# Nanobody Variants Against CLPT1

The target is the chloroplastic ATP-dependent Clp protease ATP-binding subunit CLPT1 of Arabidopsis thaliana.

Target sequence: STVLNVPIAQPENGSSDKIPKWSARAIKSLAMGELEARKLKYPSTGTEAILMGILVEGTSTVAKFLRGNGVTLFKVRDETLSLLGKSDMYFFSPEHPPLTEPAQKAIAWAIDEKNKSDVDGELTTAYLLLGVWSQKDSAGRQILEKLGFNEDKAKEVEKSMNEDVDLSFKKQGQ

Starting nanobody, numbered sequentially along the chain: EVQLVESGGGLVQPGGSLRLSCAASGFYLFLYAMSWVRQAPGKGLEWIGRISWLGYTSYNPSLKSLVTISRDNSKNTLYLQMNSLRAEDTATYYCARAKYGDDYAFDIWGQGTTVTVSS

Structure prediction before any mutation:
């Protein structure tokens, strides 16, 4: 199924201690991450699932950046299976797999970073990606590193944190 | 500090409705599955229902027609709407946070709010 029942409550402006307003793409990326964990029959939604969700949503600036740098959905899914294994037939796989602790911390990091920002706007998919990156021992971080993502590329992502799309909608080739 | 605080309990007449609130602090509520649980006087705990981190709900089949769980992520607050209340719905109502990785185990509980259904 497609994205269902995503968090739609919009917080007030992302000033101090509130949950900032999420971009539509960031919300969709989270929901697609849960779906990817379900498809793999994993018991929980980890940072690797969030990374896959970003790539499945696919239209954000950071999703395009990842693909342009060789971090594609197919490769991430393959690395996920290599690192975490296939869901064993003996494991419980809930319909709505809960977040792992590193995935919770990645999302909390994204919220906290947006709240620290003095730039108006939404919590974009870039914040989610950098949240995954911040979880150094998590599967999503390890997969990013294995596929060539590094601190220099993270700094490039930081430049796009305030926009989910390239405003040049008609540009060629992307 | 991590905390759940329920409110909205009180005396209500049979057939009435009531909305309970559960304010979370110290953590982002939407990152967890959250449940409502009640305990009638002299009885054990009865699970009412749950809302997943993405907002999907599921309910105790015996209570499904009477209750609705919702949340407001901007206020970090969970709600329980109860309708058509009966004397047997008199109980202390708790919200509870699921442990990471297990929606059926709870690591944080509120102090509870008491609902009395009486004429």
């Amino acid at each position: 199924s497609t994205v269902l029942n995503v968090p739609i409550a919009q917080p007030e402006n992302g000033s101090s201690d509130k949950i900032p307003k999420w971009s539509a793409r960031a919300i969709k990326s989270l929901a697609m991450g849960e779906l990817e964990a379900r498809k793999l029959k994993y018991p929980s939604t980890g940072t690797e699932a969030i990374l896959m969700g970003i790539l499945v949503e696919g239209t954000s600036t950071v999703a395009k950046f990842l693909r342009g740098n060789g971090v594609t959905l197919f490769k991430v899914r393959d690395e996920t299976l290599s690192l975490l294994g296939k869901s064993d037939m003996y494991f419980f796989s809930p319909e709505h797999p809960p977040l792992t602790e590193p995935a919770q911390k990645a999302i909390a990091w994204a919220i906290d970073e947006k709240n620290k920002s003095d730039v108006d706007g939404e919590l974009t998919t870039a914040y989610l990606l950098l949240g995954v990156w911040s979880q150094k021992d998590s599967a999503g971080r390890q997969i990013l590193e294995k596929l060539g993502f590094n601190e220099d590329k993270a700094k490039e992502v930081e430049k796009s944190m305030n926009e989910d799309v390239d405003l040049s909608f008609k540009k060629q080739g992307q | 500090e991590v905390q759940l605080v329920e409110s909205g309990g009180g005396l209500v007449q049979p057939g009435g409705s009531l909305r309970l609130s559960c304010a979370a602090s110290g953590f982002y509520l939407f990152l967890y599955a959250m449940s409502w649980v009640r305990q009638a006087p002299g009885k054990g705990l009865e699970w009412i229902g749950r809302i997943s981190w993405l907002g999907y709900t599921s309910y105790n089949p015996s209570l499904k027609s009477l209750v609705t769980i919702s949340r407001d992520n901007s206020k970090n607050t969970l709600y329980l709407q109860m309708n058509s209340l009966r004397a047997e719905d008199t109980a202390t109502y708790y919200c509870a946070r699921a442990k990471y990785g297990d929606d059926y185990a709870f690591d944080i509980w509120g102090q509870g709010t008491t609902v009395t259904v009486s004429s």

Every structure and binding outcome here is predicted from computed complexes rather than measured.

## CDR2 and the helix around target Glu34

The first variant changes binder leucine 54 to valine. Leu54 rests against target Ala31 and Glu34. Compared with the starting template, the substitution is predicted to reduce affinity, though with some doubt. Val54 lies against target Val6 and His96, the pose shifts, and binder Tyr32 and Trp53 lose their hydrogen bonds to target Gln104 and Glu34, respectively. The shorter, beta-branched side chain may fit this helix poorly.

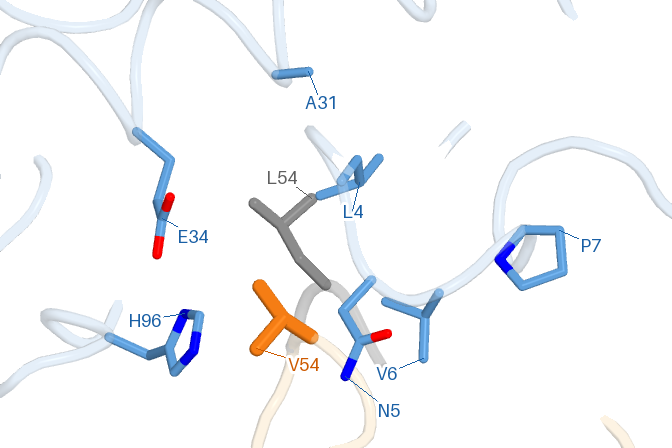
Leucine 54 to valine, with the old side chain gray, the new one orange, and target residues, including Val6, Glu34 and His96, blue. Each close-up shows one of several predicted models, with close polar atoms joined by dashes; the text follows the consensus of the predictions, so the two can differ.

The next variant changes tyrosine 28 to leucine and leucine 54 to tyrosine. Binder Tyr28 touches target Ile19, Ala108 and Ile111 and hydrogen-bonds to Asp112, while Leu54 has its original helix contacts. Predicted binding moves sharply downward. No reliable pose emerges, so contacts cannot explain the loss.

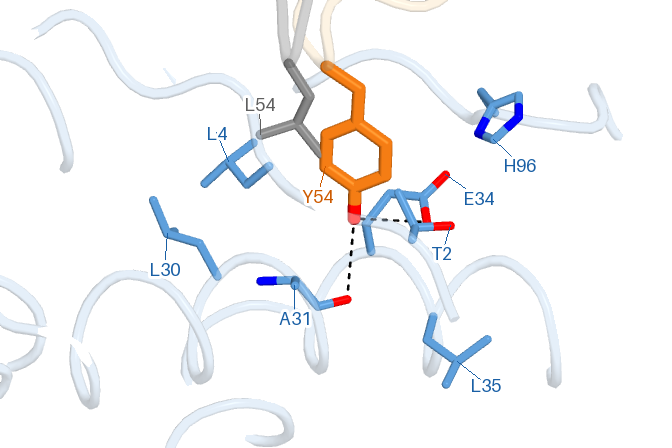
Leucine 54 to tyrosine, shown with target Leu30, Ala31, Glu34 and Leu35.

## CDR3 and the loop around target Pro98

In CDR3, tyrosine 100 to alanine is paired with aspartate 102 to histidine. Tyr100 lies along target Leu99, Thr100 and Glu101, and Asp102 grazes target Pro98. The pair is predicted to be strongly affinity-enhancing, and this variant becomes the template. Ala100 retains only the contact with target Glu101, while His102 remains peripheral. Removing bulk may ease crowding, and removing negative charge may help near a glutamate, but neither effect is isolated.

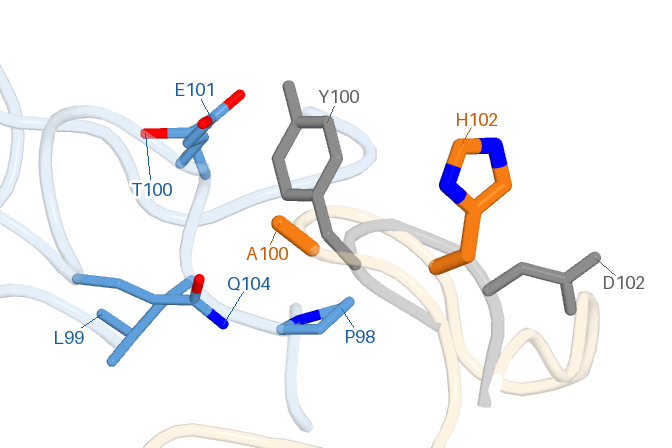
Tyrosine 100 to alanine and aspartate 102 to histidine, beside target Pro98 through Glu101.

Serine 58 to aspartate, aspartate 103 to asparagine and alanine 105 to isoleucine come next. Of these binder residues, only Asp103 has a steady partner, target Pro98. The variant is a stronger predicted binder than the template and replaces it. Asn103 keeps that contact and the others gain none, leaving the improvement unexplained.

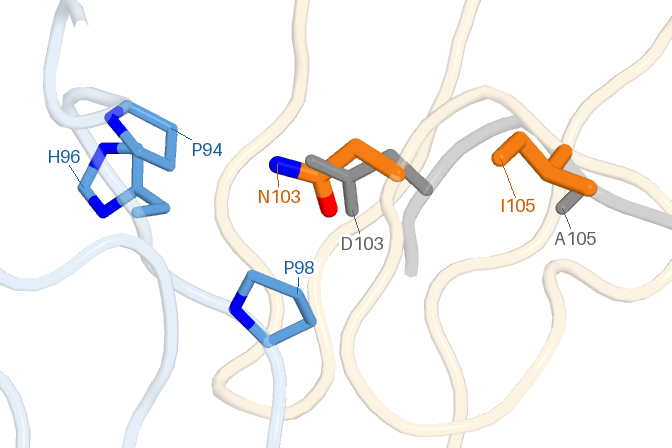
Aspartate 103 to asparagine and alanine 105 to isoleucine, with target Pro94, His96 and Pro98.

## CDR1 position 30 and the edge of CDR3

Another variant combines phenylalanine 30 to leucine, histidine 102 to aspartate and asparagine 103 to glutamate. Phe30 sits against target Pro7, Ile107 and Ile111; Asn103 meets target Pro98, which His102 only brushes. The combination is predicted to preserve affinity, and the template stays. In a shifted pose, binder Leu30 turns to target Ile19, while both CDR3 contacts persist. New packing by binder Tyr28, Leu31 and Trp53 may offset the missing ring.

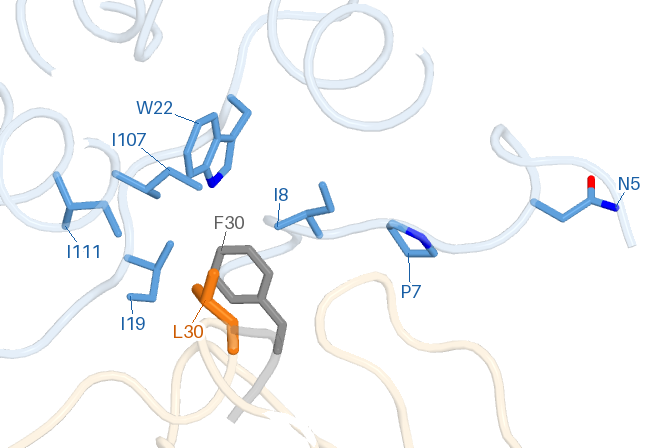
Phenylalanine 30 to leucine, with target Pro7, Ile19, Ile107 and Ile111.

Histidine 102 to tyrosine alters only the binder residue that skims target Pro98. Predicted binding moves in neither direction, so His102 stays. Despite new contacts between CDR2 and the target's N-terminal segment, Tyr102 is just as marginal, which probably explains the tolerance.

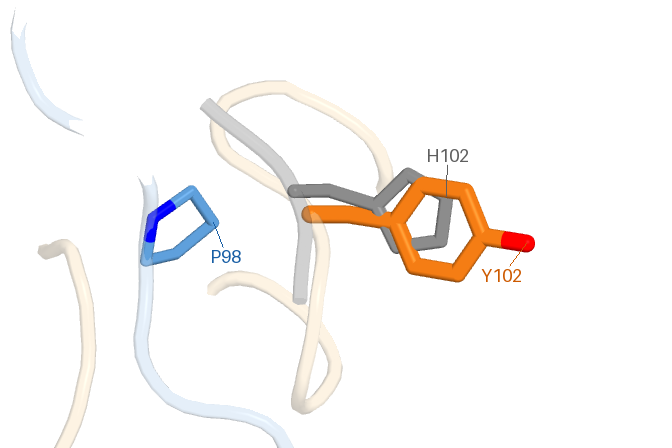
Histidine 102 to tyrosine, beside target Pro98.

Phenylalanine 30 to leucine returns, now with isoleucine 105 to valine. Phe30 contacts target Pro7, Ile107 and Ile111, whereas Ile105 has no consistent partner. The pair is computed to be affinity-neutral and is not retained. Binder Leu30 again finds target Ile19, and binder Tyr28 adds contacts with target Lys18 and Ile19. This hydrophobic patch appears to accept alternative packing arrangements.

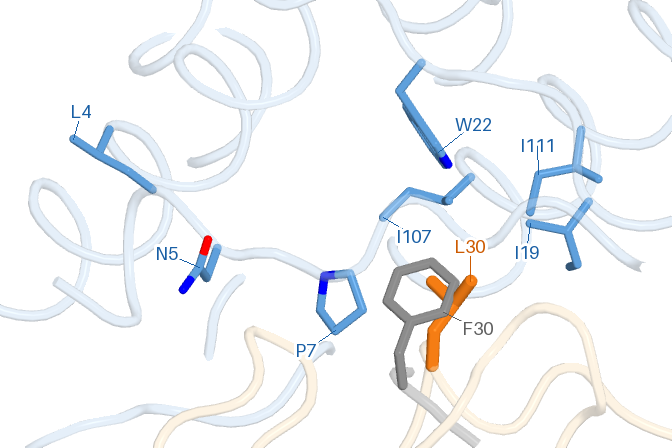
Phenylalanine 30 to leucine, with target Ile19, Trp22, Ile107 and Ile111.

## Target Leu99 and the adjoining helix

Leucine 54 to valine is now paired with glycine 101 to leucine. Leu54 touches target Ala31 and Glu34, and Gly101 shares a backbone hydrogen bond with target Leu99. The variant is a much weaker predicted binder than the template. Leu101 keeps that bond and reaches target Thr100, while Val54 meets target Glu34 and His96. The pose shifts, however, and binder Trp53 loses its contact with target Leu30 and its hydrogen bond to Glu34. The broken bond echoes valine alone, although replacing a flexible glycine may also contribute.

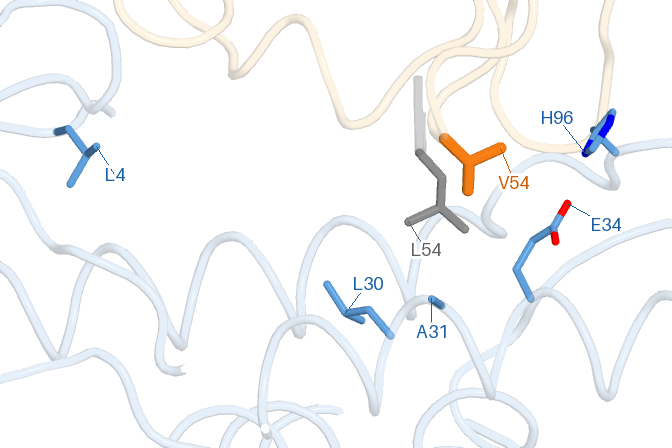
Leucine 54 to valine, with target Leu30, Ala31, Glu34 and His96.

The following variant carries tyrosine 32 to leucine and asparagine 103 to tryptophan. Tyr32 both leans on and hydrogen-bonds to target Gln104, and Asn103 touches target Pro98. Together, the substitutions are predicted to reduce affinity greatly. Leu32 still reaches target Gln104 but lacks a hydroxyl for bonding, and binder Leu31 loses its backbone bond to the same glutamine. Trp103 settles against target Phe92 and Pro94. The lost hydrogen bonds are a plausible cause, though the bulky tryptophan cannot be excluded.

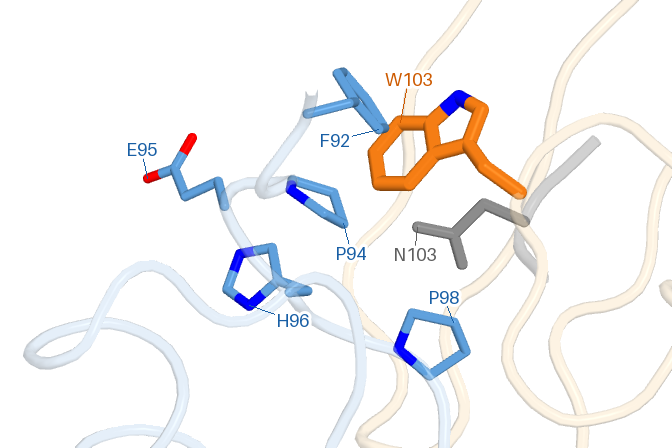
Asparagine 103 to tryptophan, with target Phe92, Pro94 and Pro98.

Phenylalanine 30 to methionine replaces the binder ring that meets target Pro7, Ile107 and Ile111. Predicted binding stays level, and the template is unchanged. Met30 still touches target Pro7 and Ile107, suggesting that a flexible hydrophobic chain can stand in for the ring.

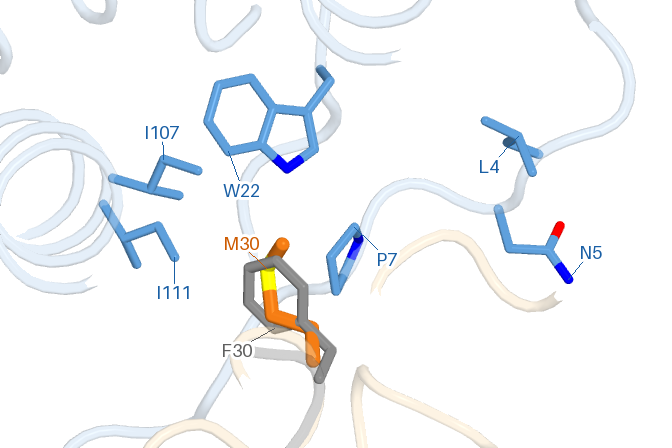
Phenylalanine 30 to methionine, with target Pro7, Trp22, Ile107 and Ile111.

A broader CDR1 variant changes phenylalanine 27 to methionine, tyrosine 28 to isoleucine and leucine 31 to histidine. Phe27 has no stable contact. Tyr28 touches target Ala108 and Ile111 and bonds to Asp112, while Leu31 nestles among target Leu99, Gln104 and Ile107. The set is predicted to be strongly affinity-reducing. Met27 remains unengaged, Ile28 only grazes target Ile19 and Ile111, and His31 trades target Leu99 for Ala108. As the pose shifts, binder Phe30 leaves target Ile107 and Ile111. Poorer coverage of this helix and the missing Asp112 bond probably matter, but no single substitution can be blamed.

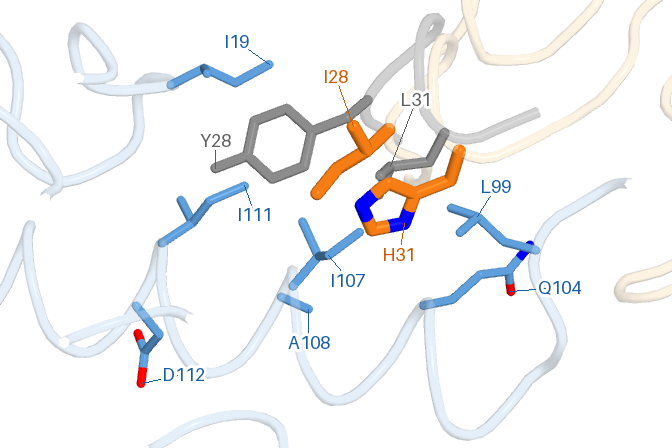
Leucine 31 to histidine and tyrosine 28 to isoleucine, with target Gln104, Ile107, Ile111 and Asp112.

## The CDR3 periphery

Tyrosine 104 to asparagine changes a binder residue with no lasting target contact. The variant is a slightly stronger predicted binder and becomes the template. Asn104 is equally unengaged, so direct contacts do not explain the gain.

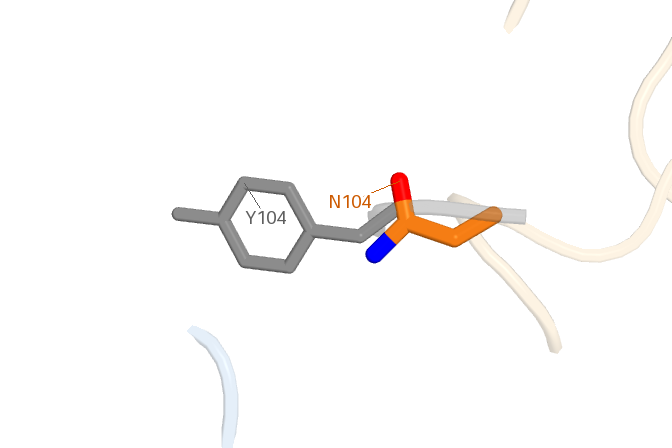
Tyrosine 104 to asparagine, with no target residue near enough to be drawn.

## The contacts of binder positions 28, 53 and 54

Leucine 54 to asparagine replaces a side chain that now touches target Pro7, Ile8, Ala31 and Glu34. It is predicted to preserve affinity, and leucine stays. Asn54 hydrogen-bonds to target Glu34 and His96, and its backbone pairs with that of target Asn5. Polar bonds apparently compensate for lost hydrophobic packing, an option valine's side chain lacks.

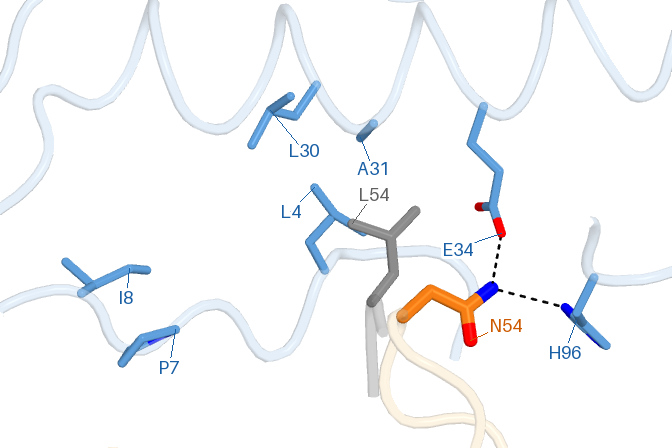
Leucine 54 to asparagine, with target Pro7, Ala31, Glu34 and His96.

Tyrosine 28 to lysine accompanies leucine 54 to glutamine. Tyr28 engages target Ala108, Ile111 and Asp112, and Leu54 has the contacts just described. The predicted direction of binding is downward. Lys28 keeps target Ile111 and forms a salt bridge with Asp17, but loses Ala108 and Asp112. Gln54 retains most of leucine's contacts and bonds to the backbone of target Leu30. This points tentatively to the missing tyrosine.

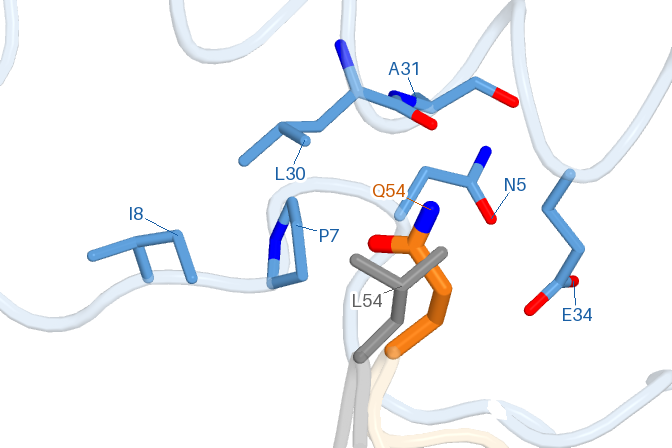
Leucine 54 to glutamine, with target Pro7, Leu30, Ala31 and Glu34.

Tyrosine 28 to histidine is combined with tryptophan 53 to isoleucine and leucine 54 to phenylalanine. Tyr28 and Leu54 start with the same partners as before. Trp53 lies against target Leu30 and Leu99 and hydrogen-bonds to Glu34 and the Pro97 backbone. The combination is modelled as affinity-reducing. His28 exchanges the bond to target Asp112 for one to the Ser16 backbone, Ile53 retains only target Leu99, and Phe54 spreads over target Leu4, Leu30, Ala31 and Glu34. Binder Tyr32 also loses its bond to target Gln104. The new contacts seemingly cannot repay these combined losses.

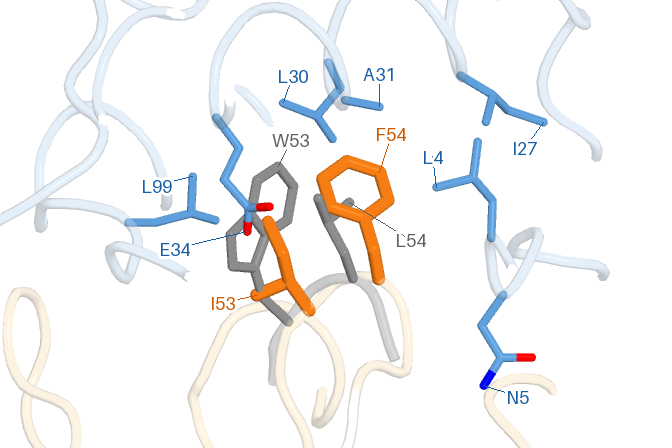
Leucine 54 to phenylalanine and tryptophan 53 to isoleucine, with target Leu30, Glu34 and Leu99.

## The whole interface

The best design is predicted to bind far more strongly than the start, with a confidently modelled interface. It carries serine 58 to aspartate, tyrosine 100 to alanine, aspartate 102 to histidine, aspartate 103 to asparagine, tyrosine 104 to asparagine and alanine 105 to isoleucine.

Its sequence: EVQLVESGGGLVQPGGSLRLSCAASGFYLFLYAMSWVRQAPGKGLEWIGRISWLGYTDYNPSLKSLVTISRDNSKNTLYLQMNSLRAEDTATYYCARAKAGHNNIFDIWGQGTTVTVSS

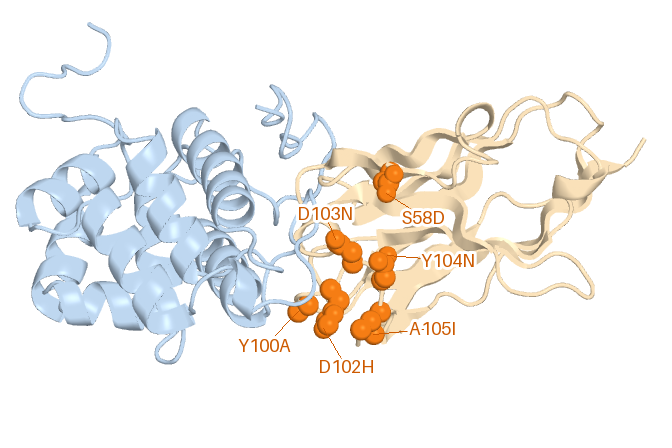
The whole final complex, with the target pale blue, the binder pale orange and side chains that differ from the start as orange spheres.

The predictions favor a binder that combines hydrophobic packing with well-placed hydrogen bonds. In CDR1, Tyr28, Leu31 and Tyr32 cover the target helix and bond to its Asp112 and Gln104. In CDR2, Trp53 bridges target Glu34 and the loop bearing Pro97 and Leu99. Every variant replacing one of these binder residues lowers predicted affinity, although each also carries other substitutions. Binder position 30 accepts phenylalanine, methionine or leucine, and position 54 suits leucine or a hydrogen-bonding asparagine.

In CDR3, the predictions favor a loop with fewer tyrosines and acidic residues, in which Ala100 touches target Glu101, Gly101 bonds to the backbone of target Leu99, and Asn103 meets target Pro98 and bonds to the His96 backbone. Binder position 102 appears tolerant. The models argue against valine at position 54 and against changes that sacrifice the hydrogen bonds to target Gln104, Asp112 or Glu34, even when new contacts appear elsewhere.